# A helical minibinder against a bacterial transcriptional regulator

A phenylalanine projecting from a hydrophobic helix marked the centre of the site on the target, a bacterial transcriptional regulator. All structures and binding outcomes described here were computed, not measured.

Target sequence: MASQNSDEFLVERTTIVKAEASVVFALINDFHQWTQFSPWEGLDPAMQRTYAGPDAGVGASYAWAGNKKAGSGSMVITESVPDERVVLDLAFLKPFKAQNVTTFLISPTAGASPNAGEVQVTWKMTGKKNLFFKIFGFIFSMDKLVGKDFEKGLSQLKAAAEKG

Starting binder sequence: SLIKYLQQLIRELRENPIEVAKSMTEQMDWFHDYLIEILKDAREESGDENDPKVVEIREMKERFEIVMAIVYEIIKIELAKQ

Backbone model:
């Protein structure tokens, strides 16, 4: 079922990365590497970061606590398929509790050979609209607002992966 | 519709007034601050209050503030009944 439910939201963006799938996967699969591409890096220079569980892959955990702009929350990798997919649960704690599922898909580019050194990377986020978003959702486009951040993050991921 | 969702807010406030009021207020304050920041960024980037991007964000913030005021008033009224 596509996100046809008015109680759910979907934001999705895609880019082409001229690098091996394994290079892209290694950046996404390890929260320590997210400072190289996260569009939200730098929102709070004094942000507290906590890493727990395995260094990478399923069960790897990351929590942040920052100023009002950065907020607080956590992420846990729930699925990690080498060179293909990373799925994580994203839980906001402040200013408000929210749950979303974030998926990174790494796939062959259409028509490209398997050894072209090029992959398609999709960043997708889904979640349920809470009452706040239902009341205020007609004022702003979640796709435009959050999607801009995803475009920035994918651009930075592309730069990081292509450098290596 | 907005009316339907405001009615839902009233129902939720009556069932759990302190937690619902706190949650809604915190979300509104956070998003209002976010809109202030992206407007500031857009102004700095363009240097022009009439830049289409600046105008769009400013109008979005103004609409948000109108609805936020309505929601604050609803919260105030429902809390006063406690």

That phenylalanine, Phe132, lay in a nonpolar patch with target Leu131, Ile135, Phe136, Phe138, Ile139 and Phe140, flanked by Pro95, Phe96 and several lysines. Binder helix 1 ran along Leu131 and Ile135, helix 2 crossed Phe132 toward the lysines, and helix 3 covered Phe136 to Phe140. All mutations were made in the binder, each variant building on the running best.

## Polar and nonpolar contacts around the patch

The first variant combined L6K and D33Q, and the predicted outcome for binding was essentially no change. Lys6 lost the leucine's contact with target Ile135, and Gln33 gave up a salt bridge to target Lys68. Binder Tyr34 and Leu35 meanwhile reached target Phe140, perhaps compensating. The starting design remained the running best.

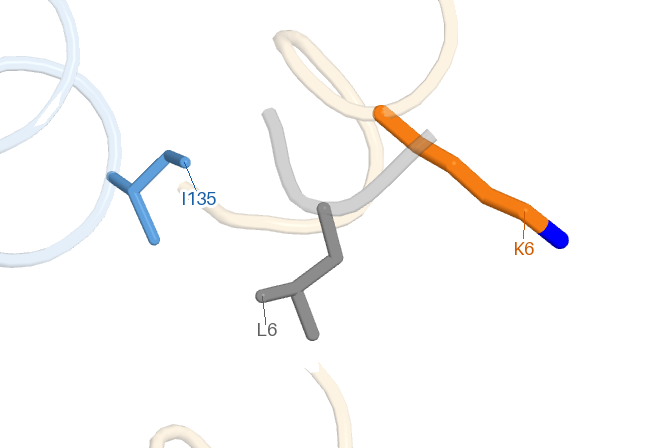
L6K beside target Ile135, with the old side chain in gray, the new one in orange and target residues in blue. Dashes in these pictures mark polar contacts in a single prediction; the text follows the consensus of the predictions, so the two can differ.

The binder with Q27I and M60I was expected to bind more avidly than the running best. Ile27 in helix 2 kept contact with target Phe96 and Phe132 but could not hydrogen-bond to Asn130, while Ile60 in helix 3 drew back from target Ile139 and Phe140. Isoleucine may have suited the aromatic neighbours of position 27, but the contacts did not explain the gain. Both mutations were carried forward.

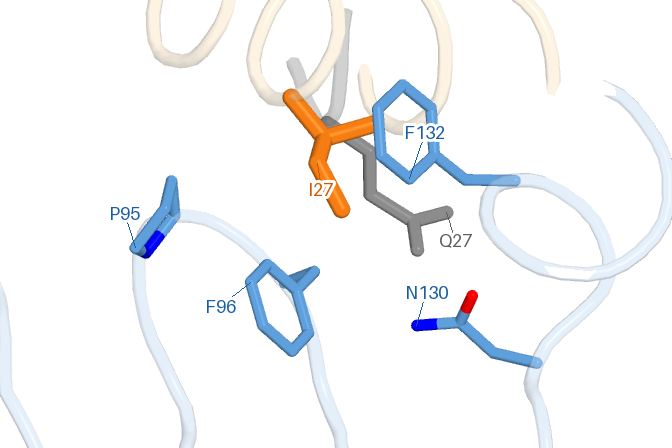
Q27I with target Pro95, Phe96, Asn130 and Phe132.

For M28W with E56P, predicted affinity was about unaltered. Trp28 stayed against target Phe132 and traded Phe136 for Ile135 and Ile139, while binder Leu2, Leu6 and Leu9 lost Ile135. The large ring thus seemed to redistribute contact without a net benefit. Pro56 gave up only a marginal approach to target Lys144. Neither was kept.

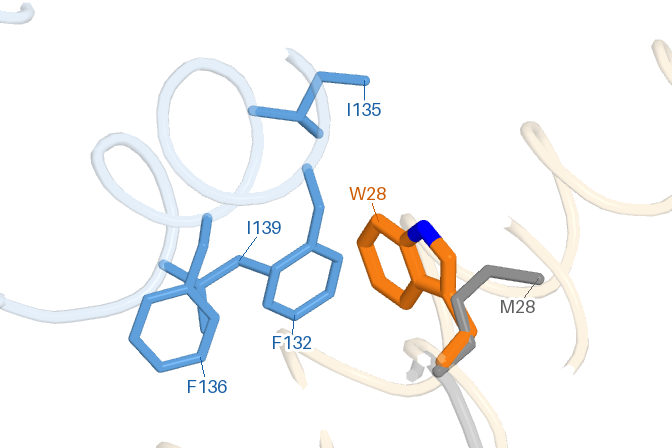
M28W among target Phe132, Ile135, Phe136 and Ile139.

## The aromatic centre and its margins

F31D, R63Y and F64M together made the binder far inferior to the running best in modelled binding. Phe31 in helix 2 had nestled among target Phe132, Phe133, Phe140 and Leu145, whereas Asp31 reached only Phe132 and Phe140. Tyr63 still met target Ile139, and Met64 kept the phenylalanine's partners and added Ile139 and Phe140. The likeliest cause was the carboxylate at position 31, since burying a charge among aromatic rings is costly.

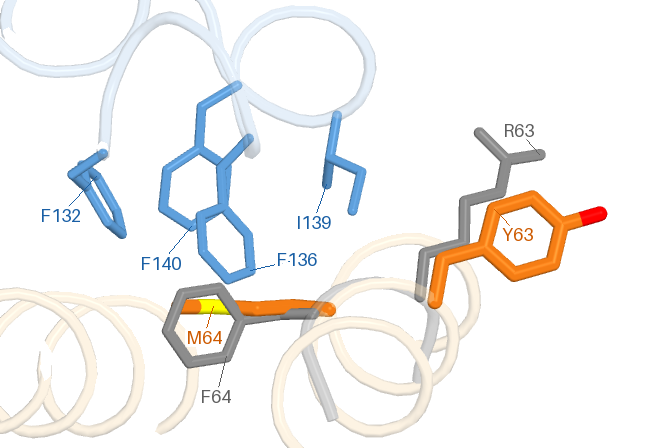
F64M and R63Y with target Phe132, Phe136, Ile139 and Phe140.

With M24H and D33Q in place, the binder was predicted to underperform the running best by a wide margin. The complex could not be modelled reliably, so the new contacts were unknown. Because D33Q had been tolerated earlier, suspicion fell on the polar, rigid histidine, which replaced a flexible methionine lying against target Leu131 and Phe132.

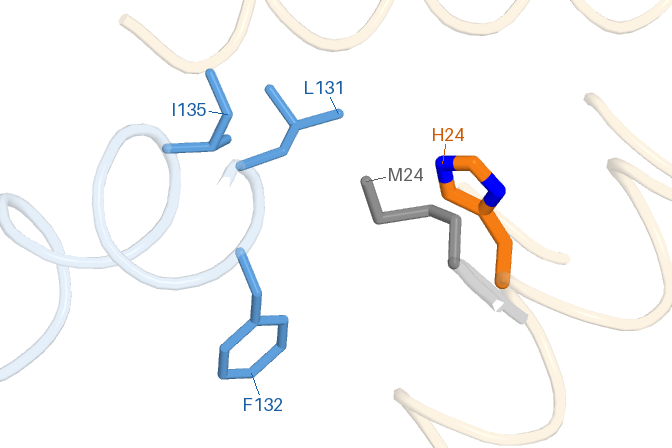
M24H near target Leu131, Phe132 and Ile135.

The next variant introduced Q8A, E56R and I60Q, with little change in computed binding. Ala8 only grazed target Leu131, although binder Glu12 now reached that residue. Arg56 found no lasting partner, and Gln60 hydrogen-bonded to the backbone of target Ile139. These marginal positions appeared permissive, and the running best stood.

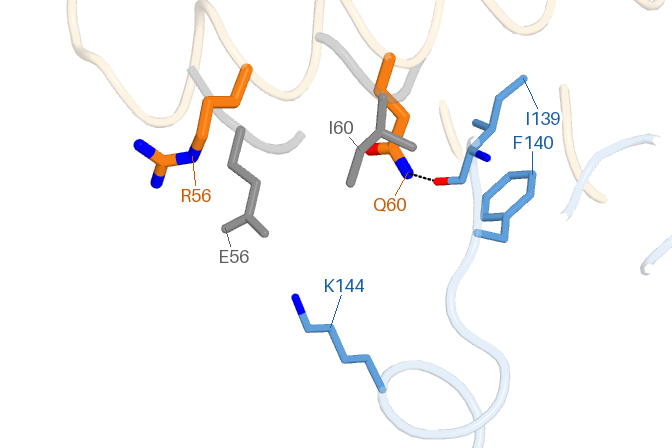
I60Q and E56R with target Ile139, Phe140 and Lys144.

The binder carrying L9S, S23D and F31I was expected to bind far less avidly than the running best. Ser9 lost target Ile135 and scarcely reached Leu131, while position 23 remained outside the interface. Ile31 kept target Phe132 but exchanged Phe133, Phe140 and Leu145 for Ile135 and Phe136. The binder shifted on the target, and its Met24 lost Leu131 and Phe132. Shrinking two hydrophobic side chains at once probably unseated it.

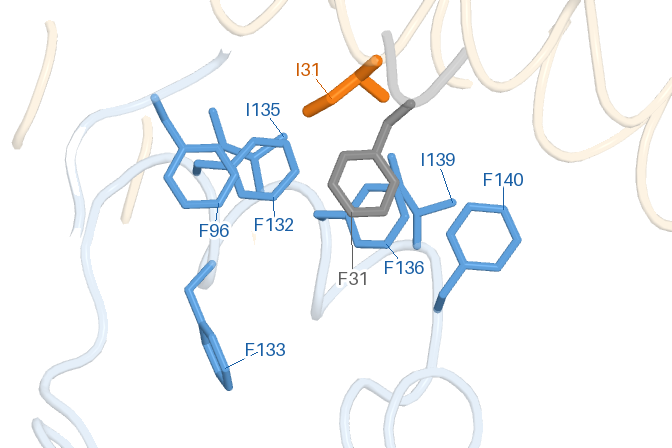
F31I with target Phe96, Phe132, Phe133, Ile135, Phe136, Ile139 and Phe140.

Predicted affinity for the E56R and M68R variant was roughly unaltered. Arg56 again had no persistent partner. Arg68 in helix 3 lay against target Phe136 as the methionine had, plausibly because its aliphatic stem could touch the ring while its charge stayed solvated. The pair was not adopted.

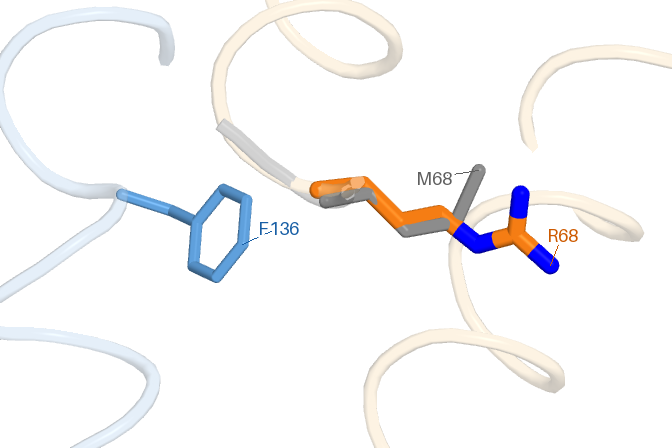
M68R beside target Phe136.

In modelled binding, M28L, F64G and M68Q left the binder inferior to the running best. Leu28 and Gln68 preserved their predecessors' contacts, but Gly64 lost target Phe132 and only brushed Phe136 and Ile139. Binder Val71 also lost Phe136, and Trp30 lost target Lys68. Glycine was the probable liability, since it both removed a large nonpolar surface and tends to destabilize helices.

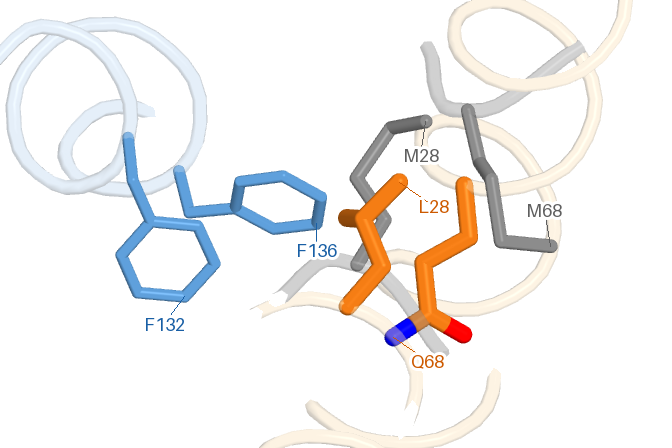
M28L and M68Q with target Phe132 and Phe136.

## Helix 2 and the lysine-rich flank

W30D and I60M were then introduced, and the predicted outcome was an improvement. Trp30 had touched target Lys68 and Pro95 and hydrogen-bonded to the Lys68 backbone. Asp30 kept Pro95 and formed a salt bridge with target Lys94, and neighbouring binder Phe31 gained Pro95 and Phe96. The restored Met60 rested against target Phe140. An acid plausibly suited this basic flank, although the two effects were not separated. This variant became the running best.

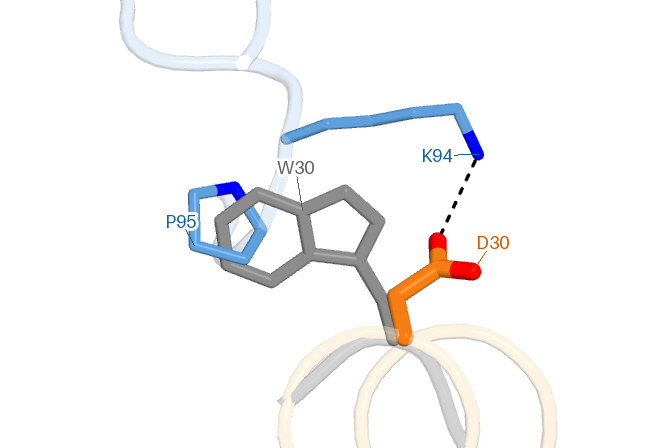
W30D with target Lys94 and Pro95, the old binder overlaid on the new pose.

The binder with I27T and Y34E was expected to bind much less avidly than the running best. Thr27 kept target Phe132 and exchanged Lys97 for Phe96. Tyr34 had lain across target Lys69 and Pro95, whereas Glu34 made only glancing contact with Lys68 and Pro95, and binder Asp41 lost Lys69. Nearby lysines were apparently not enough to reward an acid where a ring had provided a broad surface, though the smaller threonine may also have contributed.

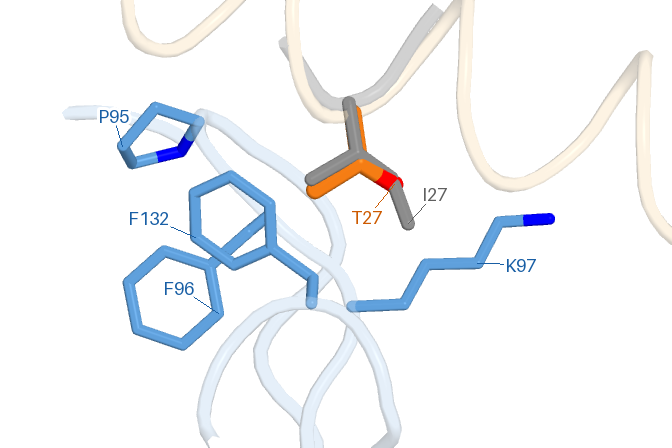
I27T with target Pro95, Phe96, Lys97 and Phe132.

## Helix 1 and the adjoining hydrophobic surface

For Y5S, L6F and D30Y, computed affinity was compromised. Ser5 still met target Lys134 and Ile135, with a much smaller side chain, and Phe6 kept Ile135. Tyr30 retained target Pro95 but forfeited the salt bridge to Lys94. The decline was consistent with a useful role for that charge pair, although the helix 1 mutations could have shared the blame.

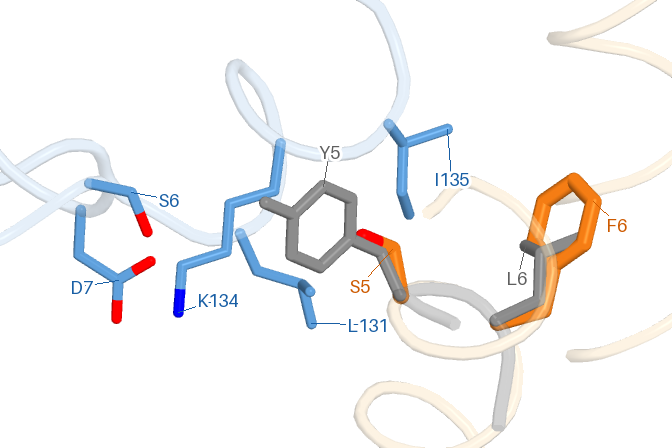
Y5S and L6F with target Ser6, Asp7, Leu131, Lys134 and Ile135.

L6F paired with V71P made the binder far inferior to the running best in predicted binding. No dependable placement on the target emerged. Val71 had been only loosely associated with target Ile135 and Phe136, so lost contact seemed an insufficient explanation. Proline, which cannot donate a backbone hydrogen bond, more likely disrupted helix 3.

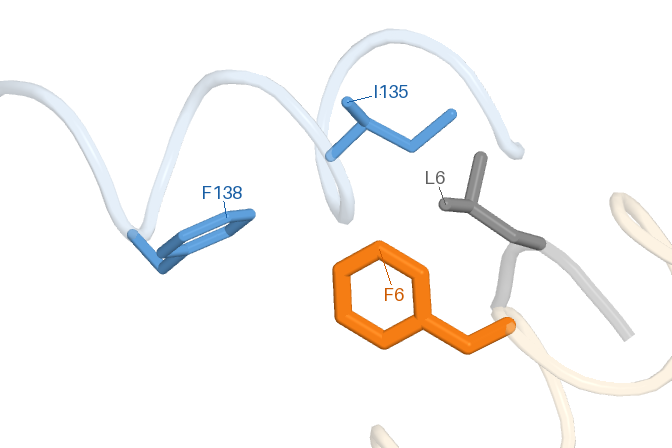
L6F near target Ile135 and Phe138.

With L6F, M24V and F64Y in place, the binder was predicted to roughly match the running best. Phe6 kept target Ile135, and Tyr64 preserved contact with target Phe132, Phe136 and Phe140. The shorter Val24 no longer reached target Leu131 or Phe132, and binder Met28 lost Phe132, at no evident net cost. Although not kept, this variant suggested that L6F was not the main cause of the two preceding declines.

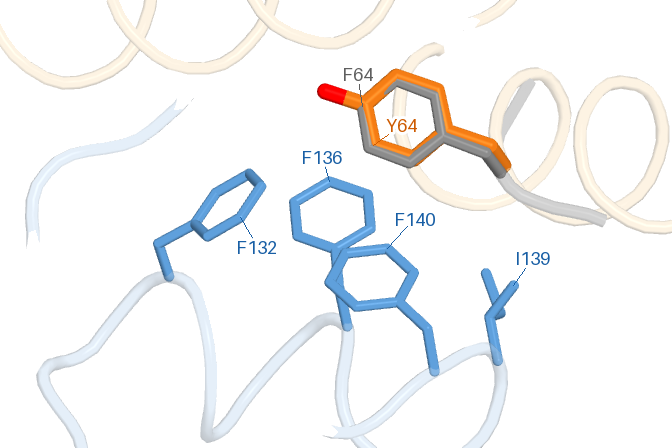
F64Y among target Phe132, Phe136, Ile139 and Phe140.

A further variant combined L9W with M24V, and computed binding declined steeply. Trp9 touched target Leu131 but lost Ile135, Val24 again fell short of the target, and binder Tyr34 lost target Pro95. Given that M24V had just been tolerated, the bulky tryptophan was the likelier cause, perhaps aggravated by the smaller residue at position 24.

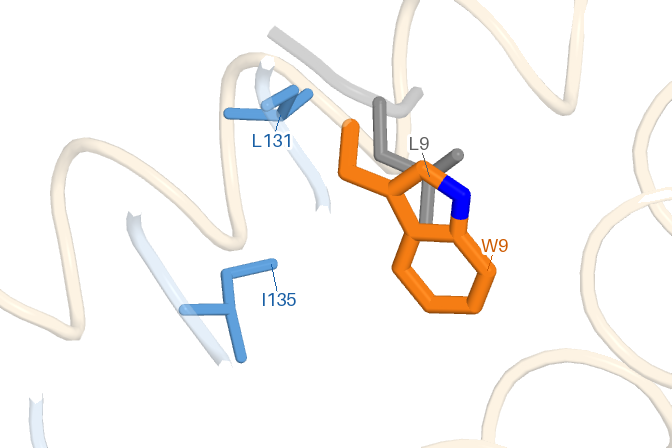
L9W with target Leu131 and Ile135.

The binder with L2F and F64M was expected to bind about as avidly as the running best, which was retained. Phe2 lay against target Ile135 and Phe138, and Met64 against target Phe132, Phe136 and Phe140, exactly the partners of the residues they replaced. Position 64 therefore seemed to need nonpolar bulk more than a ring, which pointed away from F64M as the cause of the earlier loss alongside F31D.

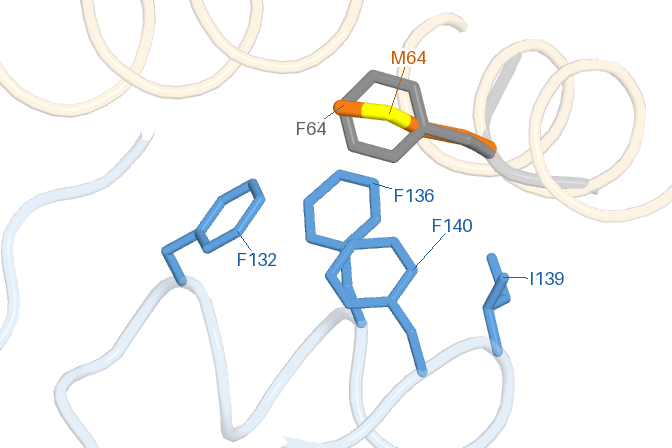
F64M with target Phe132, Phe136, Ile139 and Phe140.

For Q8V, R11E and I27Q, predicted affinity was improved. Val8 offered target Leu131 a nonpolar partner in place of glutamine, while position 11 stayed clear of the target. Gln27 kept target Lys97 and Phe132 and restored the hydrogen bond to Asn130. Since the opposite exchange had also accompanied a gain, glutamine could not be judged generally preferable to isoleucine. All three mutations were kept.

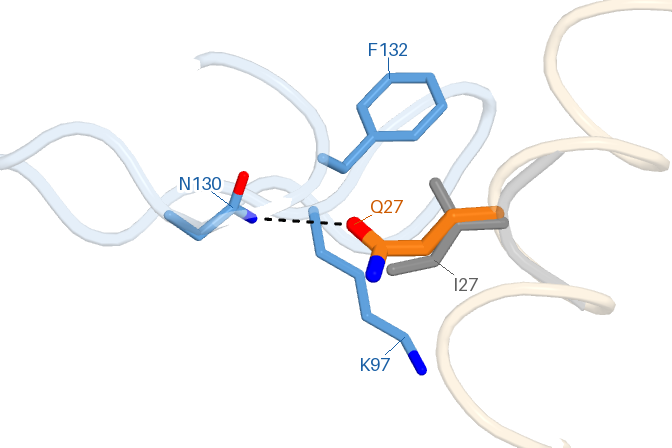
I27Q with target Lys97, Asn130 and Phe132.

## The assembled interface

That variant was the best overall. It differed from the start by Q8V, R11E and W30D, was modelled with a confident interface, and was predicted to bind far better than the starting design.

Final binder sequence: SLIKYLQVLIEELRENPIEVAKSMTEQMDDFHDYLIEILKDAREESGDENDPKVVEIREMKERFEIVMAIVYEIIKIELAKQ

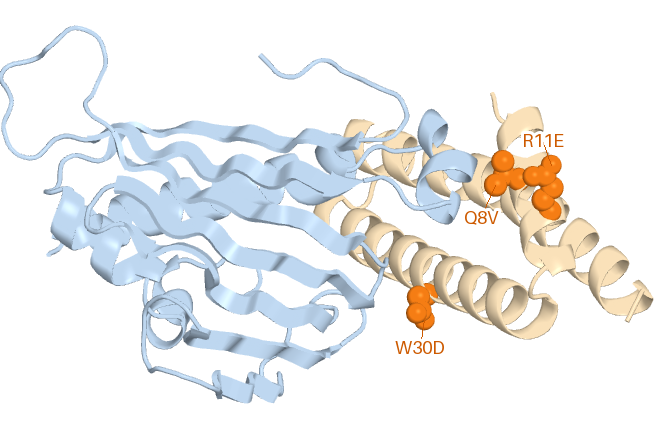
The final complex, with the target in pale blue, the binder in pale orange and side chains that differ from the start as orange spheres.

The predictions favored a hydrophobic centre with polar partners at its edge, although mutations were always grouped and individual roles remained inferences. At the centre, they favored binder Phe31 against target Phe132, Phe140 and Leu145, and a large side chain at position 64 (Phe, Tyr or Met) over Phe132, Phe136 and Phe140. Binder Leu9 suited target Leu131 and Ile135, with nonpolar support from positions 24 and 28. On the flank, the favored binder residues were Asp30 facing target Lys94, Tyr34 across Lys69 and Pro95, and Gln or Ile at position 27 beside Phe132.

Binder positions 2, 6, 8, 56, 60 and 68 appeared tolerant. The predictions argued against an acid or a smaller branched residue at 31, serine or tryptophan at 9, histidine at 24, glutamate at 34 combined with threonine at 27, and glycine at 64 or proline at 71 in helix 3.